# Refining a minibinder against a YmaF-like protein

The target is a YmaF-like protein from Bacillales, and the sequence used here may be just one domain of it.

Target sequence: MEIPVTGFVVNNNDSDSEHSHILYLTSWNGIPIHVHEFKGVTSFDVGHDHRYASKTEPAPSGVQHVHRYCTFTSVDNEHRHLIKGVTGPAIPLRGGGHFHCFEGCTTVSGAIPHTHEYSGKTGDALDC

The binding site centres on a target strand running from His21 to Ser27 and the loop that follows, which carries Trp28 and Asn29. The target's N-terminal residues and its segment from Lys55 to Pro58 lie alongside. The binder is a 69-residue miniprotein.

Starting binder: LLYKIRFTLFYIDPESGERKTRTIEIKNFKSLEEAERVLKEKLQELAREARKKFGSDNGNIIAEVLPQN

Backbone model:
Amino acid sequence: MEIPVTGFVVNNNDSDSEHSHILYLTSWNGIPIHVHEFKGVTSFDVGHDHRYASKTEPAPSGVQHVHRYCTFTSVDNEHRHLIKGVTGPAIPLRGGGHFHCFEGCTTVSGAIPHTHEYSGKTGDALDC
Amino acid sequence: LLYKIRFTLFYIDPESGERKTRTIEIKNFKSLEEAERVLKEKLQELAREARKKFGSDNGNIIAEVLPQN
Repeated sequence: MEIPVTGFVVNNNDSDSEHSHILYLTSWNGIPIHVHEFKGVTSFDVGHDHRYASKTEPAPSGVQHVHRYCTFTSVDNEHRHLIKGVTGPAIPLRGGGHFHCFEGCTTVSGAIPHTHEYSGKTGDALDC
Repeated sequence: LLYKIRFTLFYIDPESGERKTRTIEIKNFKSLEEAERVLKEKLQELAREARKKFGSDNGNIIAEVLPQN
């Protein structure tokens, strides 16, 4: 049995850099799945903040769901933090598609141990 | 510019019941087209093996072609 694969190509061809991303998603049972862009800037604490930009873990399409996420922040002030958690439920967009809200605190890091808060909304679903 | 393939498997370990993540990379592709061809072939193999080992309802795979550092 061939397992269904959903894929798409993301290209960036601006004048200062050229690169391409290919992203393919599959579930072992062949159900449709998707991910969301997950990005933002943490709270400003201990004299700095951090950026994060990643994708959520996959979740089933076409049903109510949440997404897990787990990513490192940018390195700033010679350290980084882990951002790990679960989004809120899908919130439909007026024209179709959906997003999720998220919030939490990073792991402890830094020469002076500290955390940052983060919150935001995901991008729309990335699927075929 | 070289490319790599990264596979990220999300599954539930049938012995422990714990959610786990596993990353596998294949490196040193000279073109995006070659990397994509190998990605598609390997993804089918990985998905079949994972379904056999962990069950059909137990996981997902993200596969990406990325610039190699």

At the outset, the binder's third strand pairs with the target strand through backbone hydrogen bonds from Gly59, Ile61, Ala63 and Val65. Its helix covers target Ile3, Val5, Ile22, Tyr24, Thr26 and Trp28, while Phe10 on its first strand rests against target Glu57 and Pro58.

All structures and outcomes described here are computed, and none has been measured. Each variant is built on the baseline, the best design so far, and compared with it. Residues belong to the binder unless marked as the target's.

## 1. Glu36Tyr, Ser56Phe, Ile61His and Ala63Trp

Modelling suggests that Glu36Tyr, Ser56Phe, Ile61His and Ala63Trp together loosen binding. No reliable pose emerges, so only the old contacts offer clues. Helix residue Glu36 hydrogen-bonds to target Tyr24, and loop residue Ser56 skims the target's Trp28 loop. Ile61 and Ala63 pair with target Thr26 and Tyr24. Four aromatic rings may overcrowd this surface, though none can be blamed individually. The starting design remains the baseline.

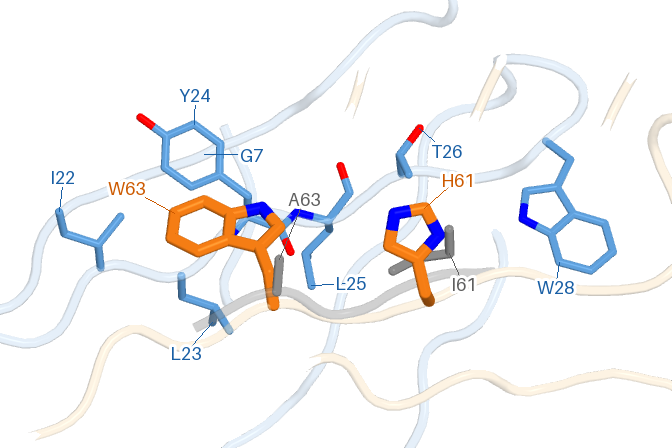
Ile61His and Ala63Trp, laid onto the earlier pose near target Tyr24, Thr26 and Trp28, with old side chains gray, new ones orange and target residues blue. Throughout, dashed lines are the polar contacts of just the one model drawn; only those that persist from model to model count as bonds in the text.

## 2. Asn60Ser and Ile62Thr

Asn60Ser with Ile62Thr, both on the third strand, is predicted to enhance affinity. Ser60 keeps Asn60's contact with target Pro58 but releases target Ile33, and Thr62 lies against target Leu25 and Pro58 as isoleucine did. Further along, Glu64 and Leu66 engage target His21, while the helix loses contacts with target Ile22 and its Glu36 hydrogen bond to target Tyr24. The smaller side chains may let the strand settle differently, but their contributions cannot be separated. Both enter the baseline.

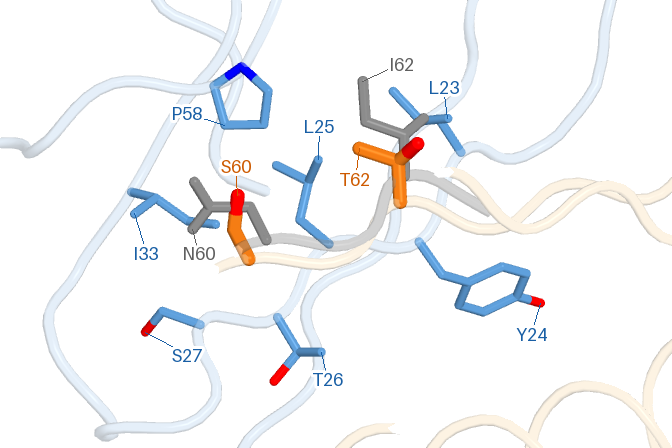
Ile62Thr and Asn60Ser beside target Leu25, Ile33 and Pro58.

## 3. Ser56Asn, Ser60Val, Val65Ile and Leu66Ser

The variant with Ser56Asn, Ser60Val, Val65Ile and Leu66Ser, modelled on the target, appears to be a weaker binder. Asn56 lacks the hydrogen bond that Ser56's backbone made to target Asn29, and Glu64 leaves target Leu23. Yet Val60 adds target Ile33, Ile65 pairs with target Ile22, and Ser66 still touches target His21. These mixed changes offer no clear explanation, and the baseline stays.

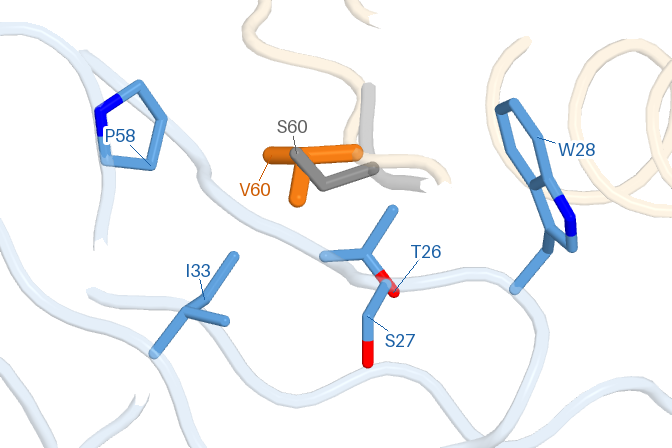
Ser60Val among target Ser27, Ile33 and Pro58.

## 4. Ser56Pro

Under Ser56Pro, the interface is expected to become stronger. The loop residue gives up its backbone hydrogen bond to target Asn29 and only grazes that residue and target Trp28, so direct contacts do not explain the gain. Proline restricts backbone rotation and may hold the loop in a shape suited to the strand pairing that follows. Pro56 is carried forward.

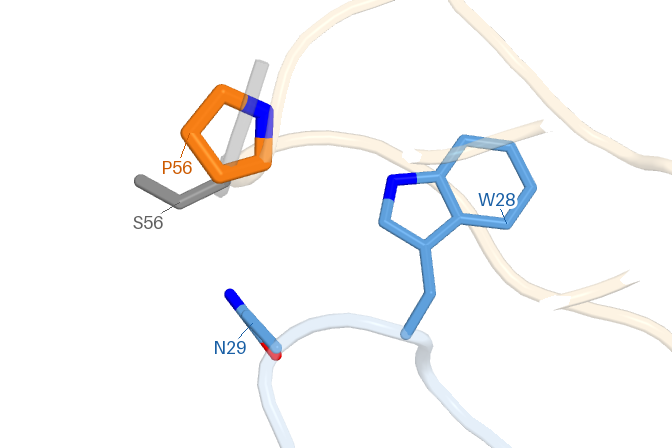
Ser56Pro next to target Trp28 and Asn29.

## 5. Arg48Tyr and Glu64Trp

Checked in silico, Arg48Tyr with Glu64Trp looks like a major downgrade. Helix position 48 has little contact with the target's N-terminus either way. On the third strand, Glu64 makes a salt bridge with target Lys55 and a hydrogen bond to target His21. Tryptophan lies against both, along with target Val10 and Leu23, but makes neither polar interaction. Losing the charge pair is a plausible cause, although the substitutions are not tested apart. Neither is kept.

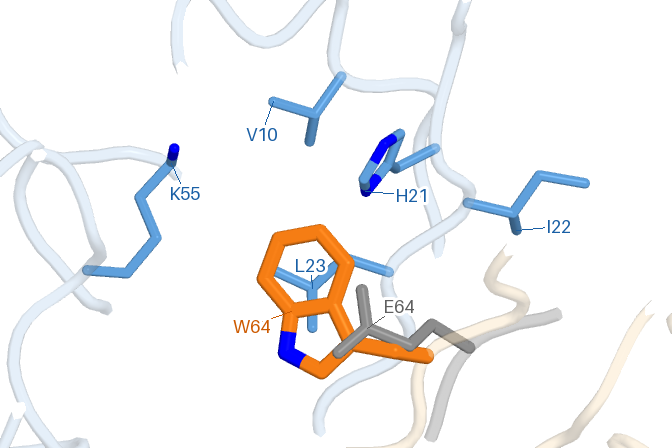
Glu64Trp with target Val10, His21, Leu23 and Lys55.

## 6. Leu43Tyr, Phe54Tyr, Glu64Thr and Val65Ile

The models suggest that combining Leu43Tyr, Phe54Tyr, Glu64Thr and Val65Ile greatly loosens binding, with no dependable placement on the target. In the baseline helix, Leu43 sits against target Val5 and Thr26, and Phe54 against target Trp28. Tyrosine could crowd the first site and bring an unsatisfied hydroxyl to the second. Thr64 also removes the charge facing target Lys55, while position 65 has little contact to lose. The cause remains unresolved, and the baseline stands.

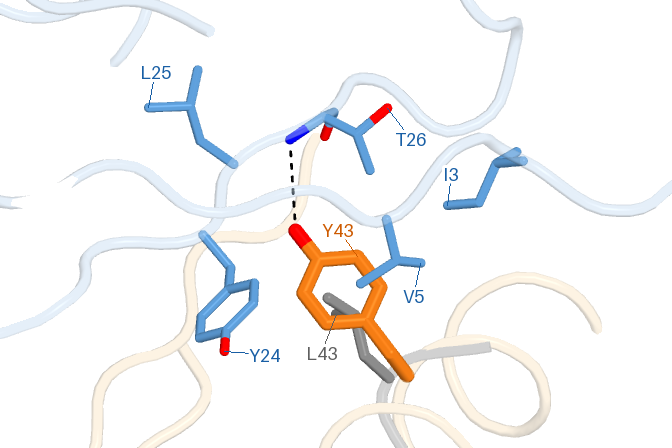
Leu43Tyr near target Val5, Tyr24 and Thr26.

## 7. Ser60Val

Ser60Val alone is predicted to reduce affinity. Serine touches target Ser27 in this baseline, and valine retains that contact while adding target Ile33 and Pro58. More contact therefore need not mean a better design. The original Asn60 also reached target Ile33, so extra bulk here may hinder the seating of the strand. Ser60 stays.

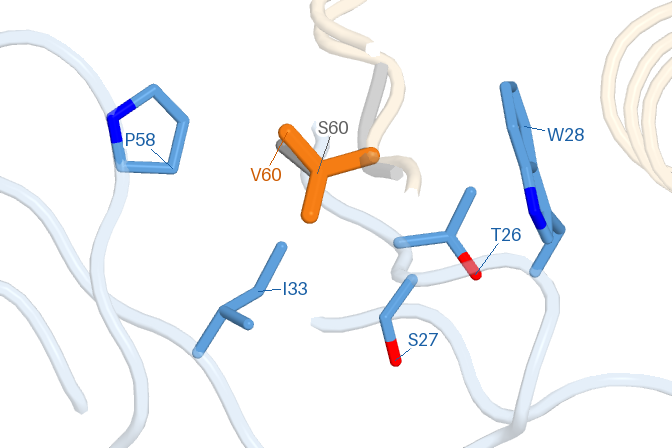
Ser60Val facing target Ser27, Ile33 and Pro58.

## 8. Arg6Glu, Leu39Ile, Pro56Gln and Ala63Ser

Modelled with the target, the Arg6Glu, Leu39Ile, Pro56Gln and Ala63Ser variant seems to bind more weakly. Position 6, on the first strand, makes no lasting contact. Ile39 meets target Tyr24 as leucine did, and Ser63 adds a hydrogen bond to that residue's backbone. The helix gains some contact, while Leu66 leaves target His21. Little here accounts for the decline, although Gln56 would remove any loop stiffening from proline. The variant is set aside.

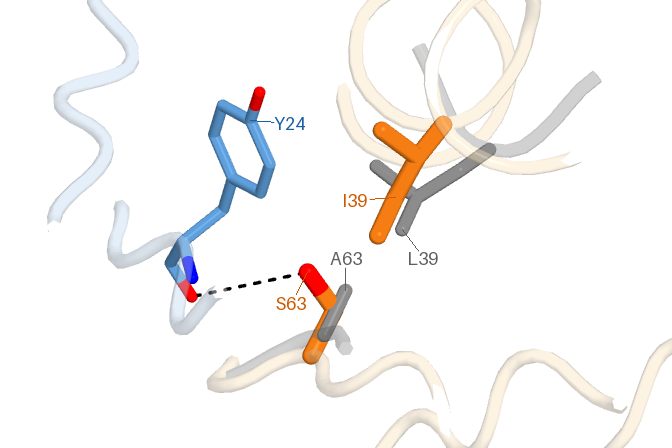
Ala63Ser and Leu39Ile around target Tyr24.

## 9. Glu36Lys and Leu43Glu

With Glu36Lys and Leu43Glu in the helix, the interface is expected to become much weaker, and the binder cannot be placed with confidence. Glu36 only brushes target Ile22 and Tyr24 in this baseline, whereas Leu43 nestles against target Val5 and Thr26. Burying a carboxylate there would be costly, which makes Glu43 the likelier culprit, though the charge reversal at 36 may contribute. Both are dropped.

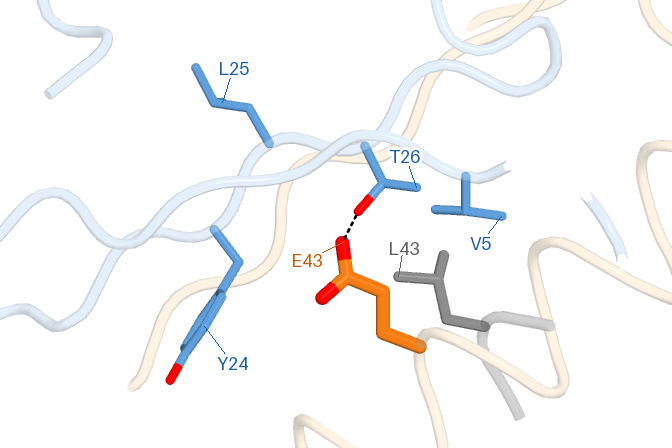
Leu43Glu near target Val5 and Thr26.

## 10. Thr62Met

Evaluated in silico, Thr62Met looks like an upgrade. Threonine contacts target Leu25, while methionine spans both target Leu23 and Leu25. Its long, flexible, nonpolar side chain probably fits this hydrophobic face of the target strand well. Glu64 and Leu66 let go of target His21, but Leu32 picks it up, and Glu36 settles against target Ile22 and Tyr24. Met62 joins the baseline.

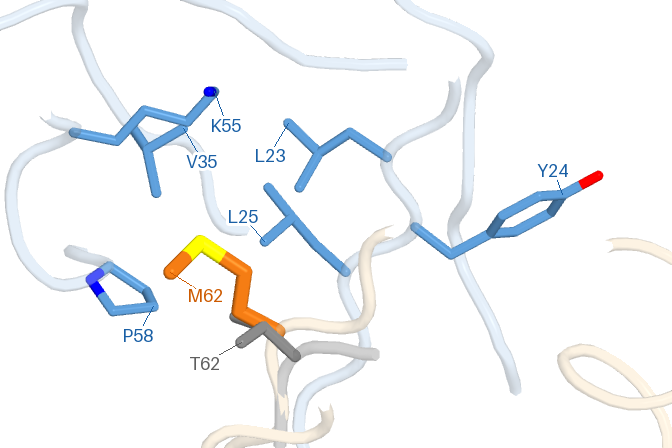
Thr62Met with target Leu23, Leu25, Val35 and Lys55.

## 11. Thr21Ser, Leu32Glu, Pro56Ser and Val65Ile

The modelled complex suggests that Thr21Ser, Leu32Glu, Pro56Ser and Val65Ile together loosen binding considerably. Position 21, on the second strand, is peripheral, and helix residue Glu32 loses leucine's contact with target His21. Ile65 forfeits Val65's backbone hydrogen bonds with target His21 and Ile22, and its neighbours detach from target Ser20. The strand end may be peeling away, though isoleucine did pair with target Ile22 in variant 3. Ser56 also undoes an earlier gain. Nothing is carried forward.

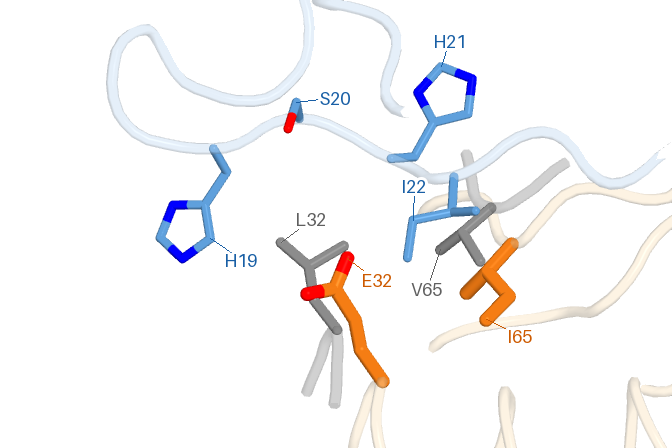
Val65Ile and Leu32Glu near target Ser20, His21 and Ile22.

## 12. Glu36Arg, Gln44Asn, Met62Leu and Ala63Val

The combination of Glu36Arg, Gln44Asn, Met62Leu and Ala63Val is predicted to reduce affinity sharply. On the helix, Arg36 loses glutamate's packing and hydrogen bond at target Tyr24, and the shorter Asn44 no longer bonds to the backbone of target Ile3. Leu62 still covers target Leu23 and Leu25. Val63 adds side-chain contact with target Tyr24, but Ile61 stops packing against target Thr26. Lost helix anchors and a crowded strand could both contribute. The baseline is unchanged.

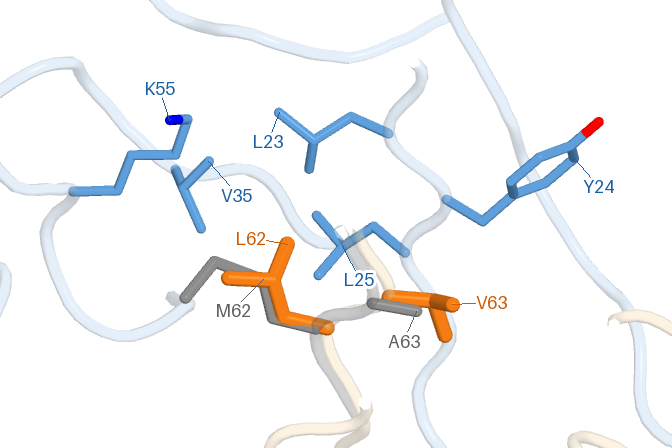
Met62Leu and Ala63Val beside target Leu23, Tyr24 and Leu25.

## 13. Gly59Phe and Ser60Leu

The Gly59Phe and Ser60Leu variant, modelled against the target, appears to be a far weaker binder and finds no trustworthy pose. Gly59 opens the third strand by pairing with the backbone of target Trp28, and Ser60 lightly touches the surrounding residues. Large side chains may block this close approach, consistent with the result for Ser60Val. Glycine and serine are retained.

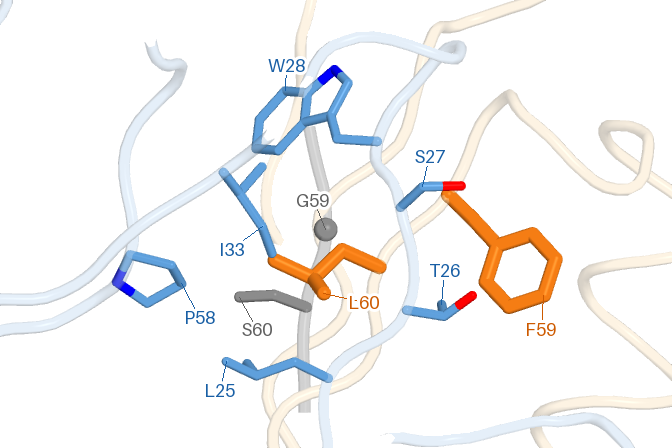
Ser60Leu and Gly59Phe near target Ser27, Trp28, Ile33 and Pro58.

## 14. Gly55Ala

Under Gly55Ala, the interface is expected to be neither stronger nor weaker. Where glycine only skims target Trp28, the alanine backbone hydrogen-bonds to it, and the Asp57 backbone bonds to target Asn29. Hydrogen bonds in an exposed loop compete with water and may bring little net benefit. The baseline keeps Gly55.

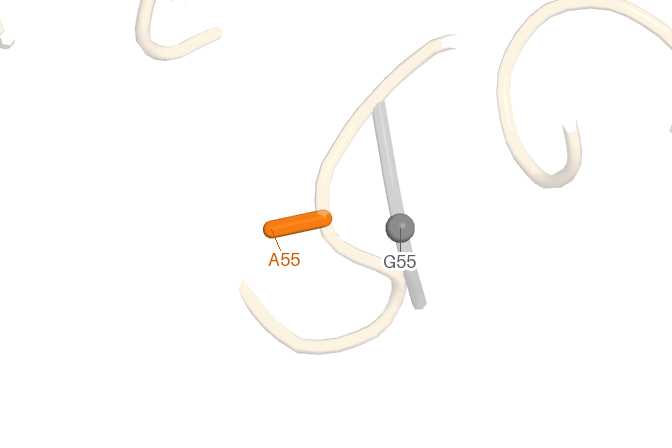
Gly55Ala, with no target residue close enough to be drawn.

## 15. Glu33Lys

Checked in silico, Glu33Lys looks like a wash. Neither side chain at this helix position makes steady contact with the target, which probably explains why a charge reversal is tolerated. Arg48 slips off target Ile3 without apparent cost. The substitution is not adopted.

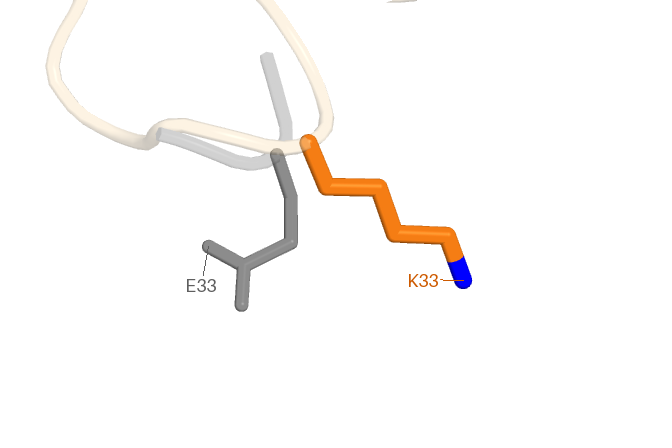
Glu33Lys, shown without target residues because none is near enough.

## 16. Leu32Glu

The modelled complex suggests that Leu32Glu alone leaves binding about the same. Glutamate lies against target His21 as leucine does and adds a hydrogen bond, which may just repay the cost of shedding water from its charge. This substitution is thus unlikely to explain variant 11's decline by itself. The baseline stays as it is.

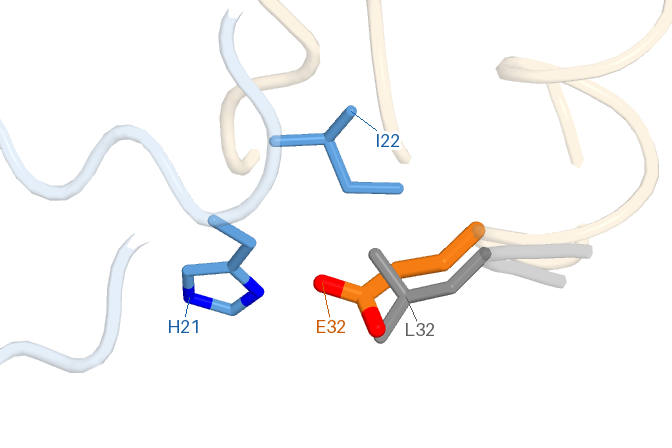
Leu32Glu beside target His21 and Ile22.

## 17. Glu64Asp

Glu64Asp is predicted to preserve affinity. The shorter acid trades packing on target Leu23 for target Ser20, but keeps both the hydrogen bond to target Ser20 and the salt bridge with target Lys55. Together with the declines in variants containing Trp64 or Thr64, this suggests that charge matters more than length here. Glu64 remains in the baseline.

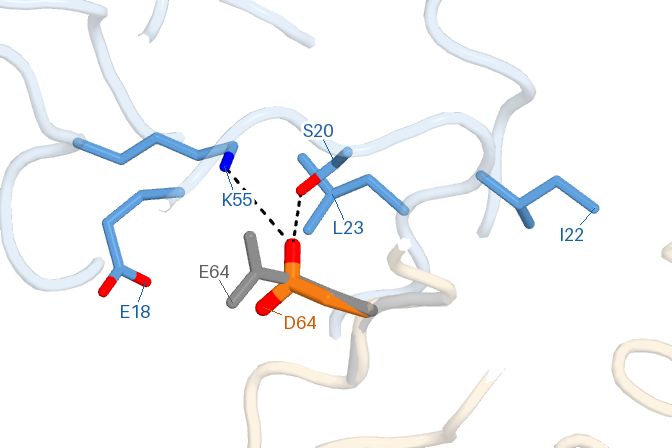
Glu64Asp with target Ser20, Leu23 and Lys55.

## 18. Leu9Ile, Phe10Tyr, Leu32Glu and Ala50Gly

The variant carrying Leu9Ile, Phe10Tyr, Leu32Glu and Ala50Gly, modelled in complex, appears to be a stronger binder. On the first strand, Ile9 reaches target Trp28, which leucine did not steadily touch, and Tyr10 keeps the contacts with target Glu57 and Pro58. On the helix, Gly50 largely withdraws from target Trp28, and Glu32 only grazes target His21. Pro56 and Asp57 now engage target Asn29. Repacking around the tryptophan may be responsible, but only Leu32Glu has been tested alone, and it was neutral. All four enter the baseline.

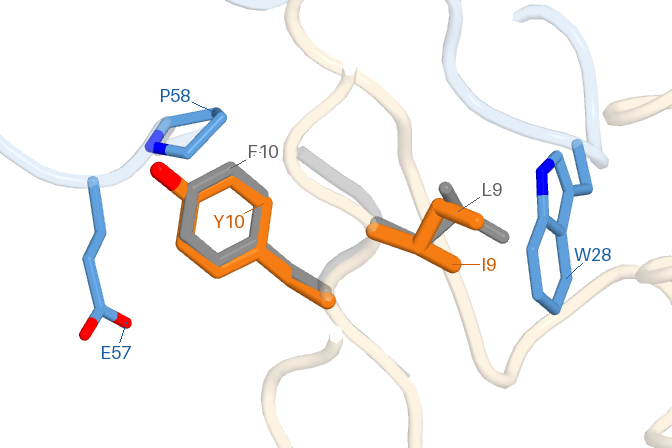
Phe10Tyr and Leu9Ile with target Trp28, Glu57 and Pro58.

## 19. Ala63Arg

Under Ala63Arg, the interface is expected to become much weaker, and no convincing pose is found. Ala63 pairs with the backbone of target Tyr24 in the middle of the joined strands. A long, charged side chain probably cannot fit there without disrupting the pairing. Every variant that enlarges this residue fares worse, and this one isolates the effect. Ala63 stays.

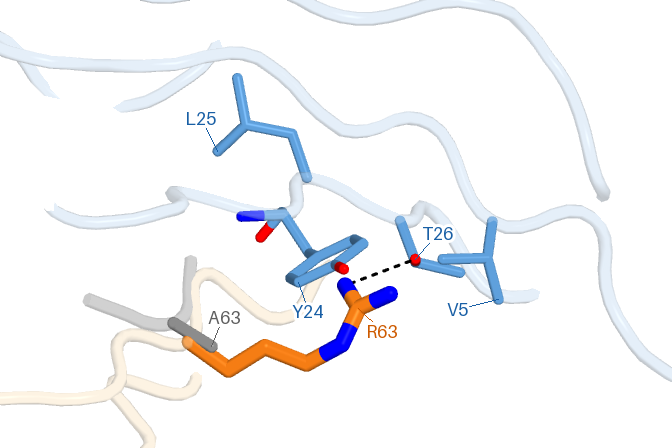
Ala63Arg near target Val5, Tyr24 and Thr26.

## The resulting design

Variant 18 is the best overall. It is predicted to bind far better than the starting design, and its interface is modelled with confidence. It differs from the start by Leu9Ile, Phe10Tyr, Leu32Glu, Ala50Gly, Ser56Pro, Asn60Ser and Ile62Met.

Final binder: LLYKIRFTIYYIDPESGERKTRTIEIKNFKSEEEAERVLKEKLQELAREGRKKFGPDNGSIMAEVLPQN

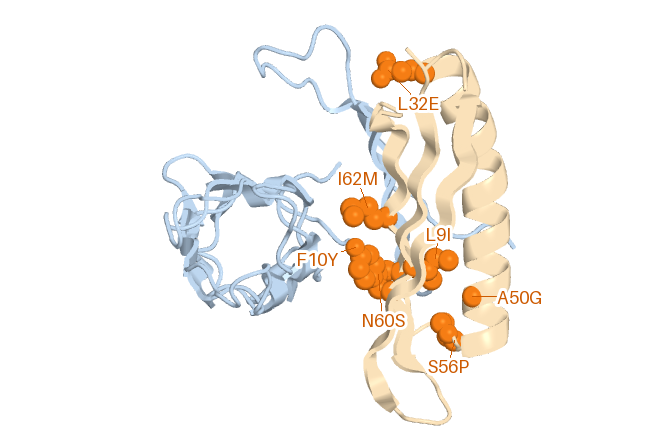
The whole final complex, with the target pale blue, the binder pale orange and side chains that differ from the start as orange spheres.

## What this target wants

The predictions favor a binder strand that pairs with target Ile22, Tyr24, Thr26 and Trp28, as Val65, Ala63, Ile61 and Gly59 do. Along it, they favor small residues at 59, 60 and 63, methionine at 62 against target Leu23 and Leu25, and an acid at 64 facing target Lys55. Proline suits position 56 in the preceding loop.

The best model surrounds target Trp28 with Ile9, Tyr11, Arg51, Phe54 and Ile61, and sets aromatic Tyr10 against target Pro58. Its helix holds target Tyr24 with Glu36, Leu39 and Lys40, covers target Val5 and Thr26 with nonpolar Leu43, and reaches the backbone of target Ile3 with Gln44. Positions 32, 33 and 55 tolerate the substitutions tried.

The clearest things to avoid are valine at 60 and arginine at 63. Evidence from combined substitutions also argues against bulk at 59, charge or a large ring at 43, a basic residue at 36 and losing the acid at 64. Throughout, the predictions favor side chains that fit the paired strands over those that merely add contacts.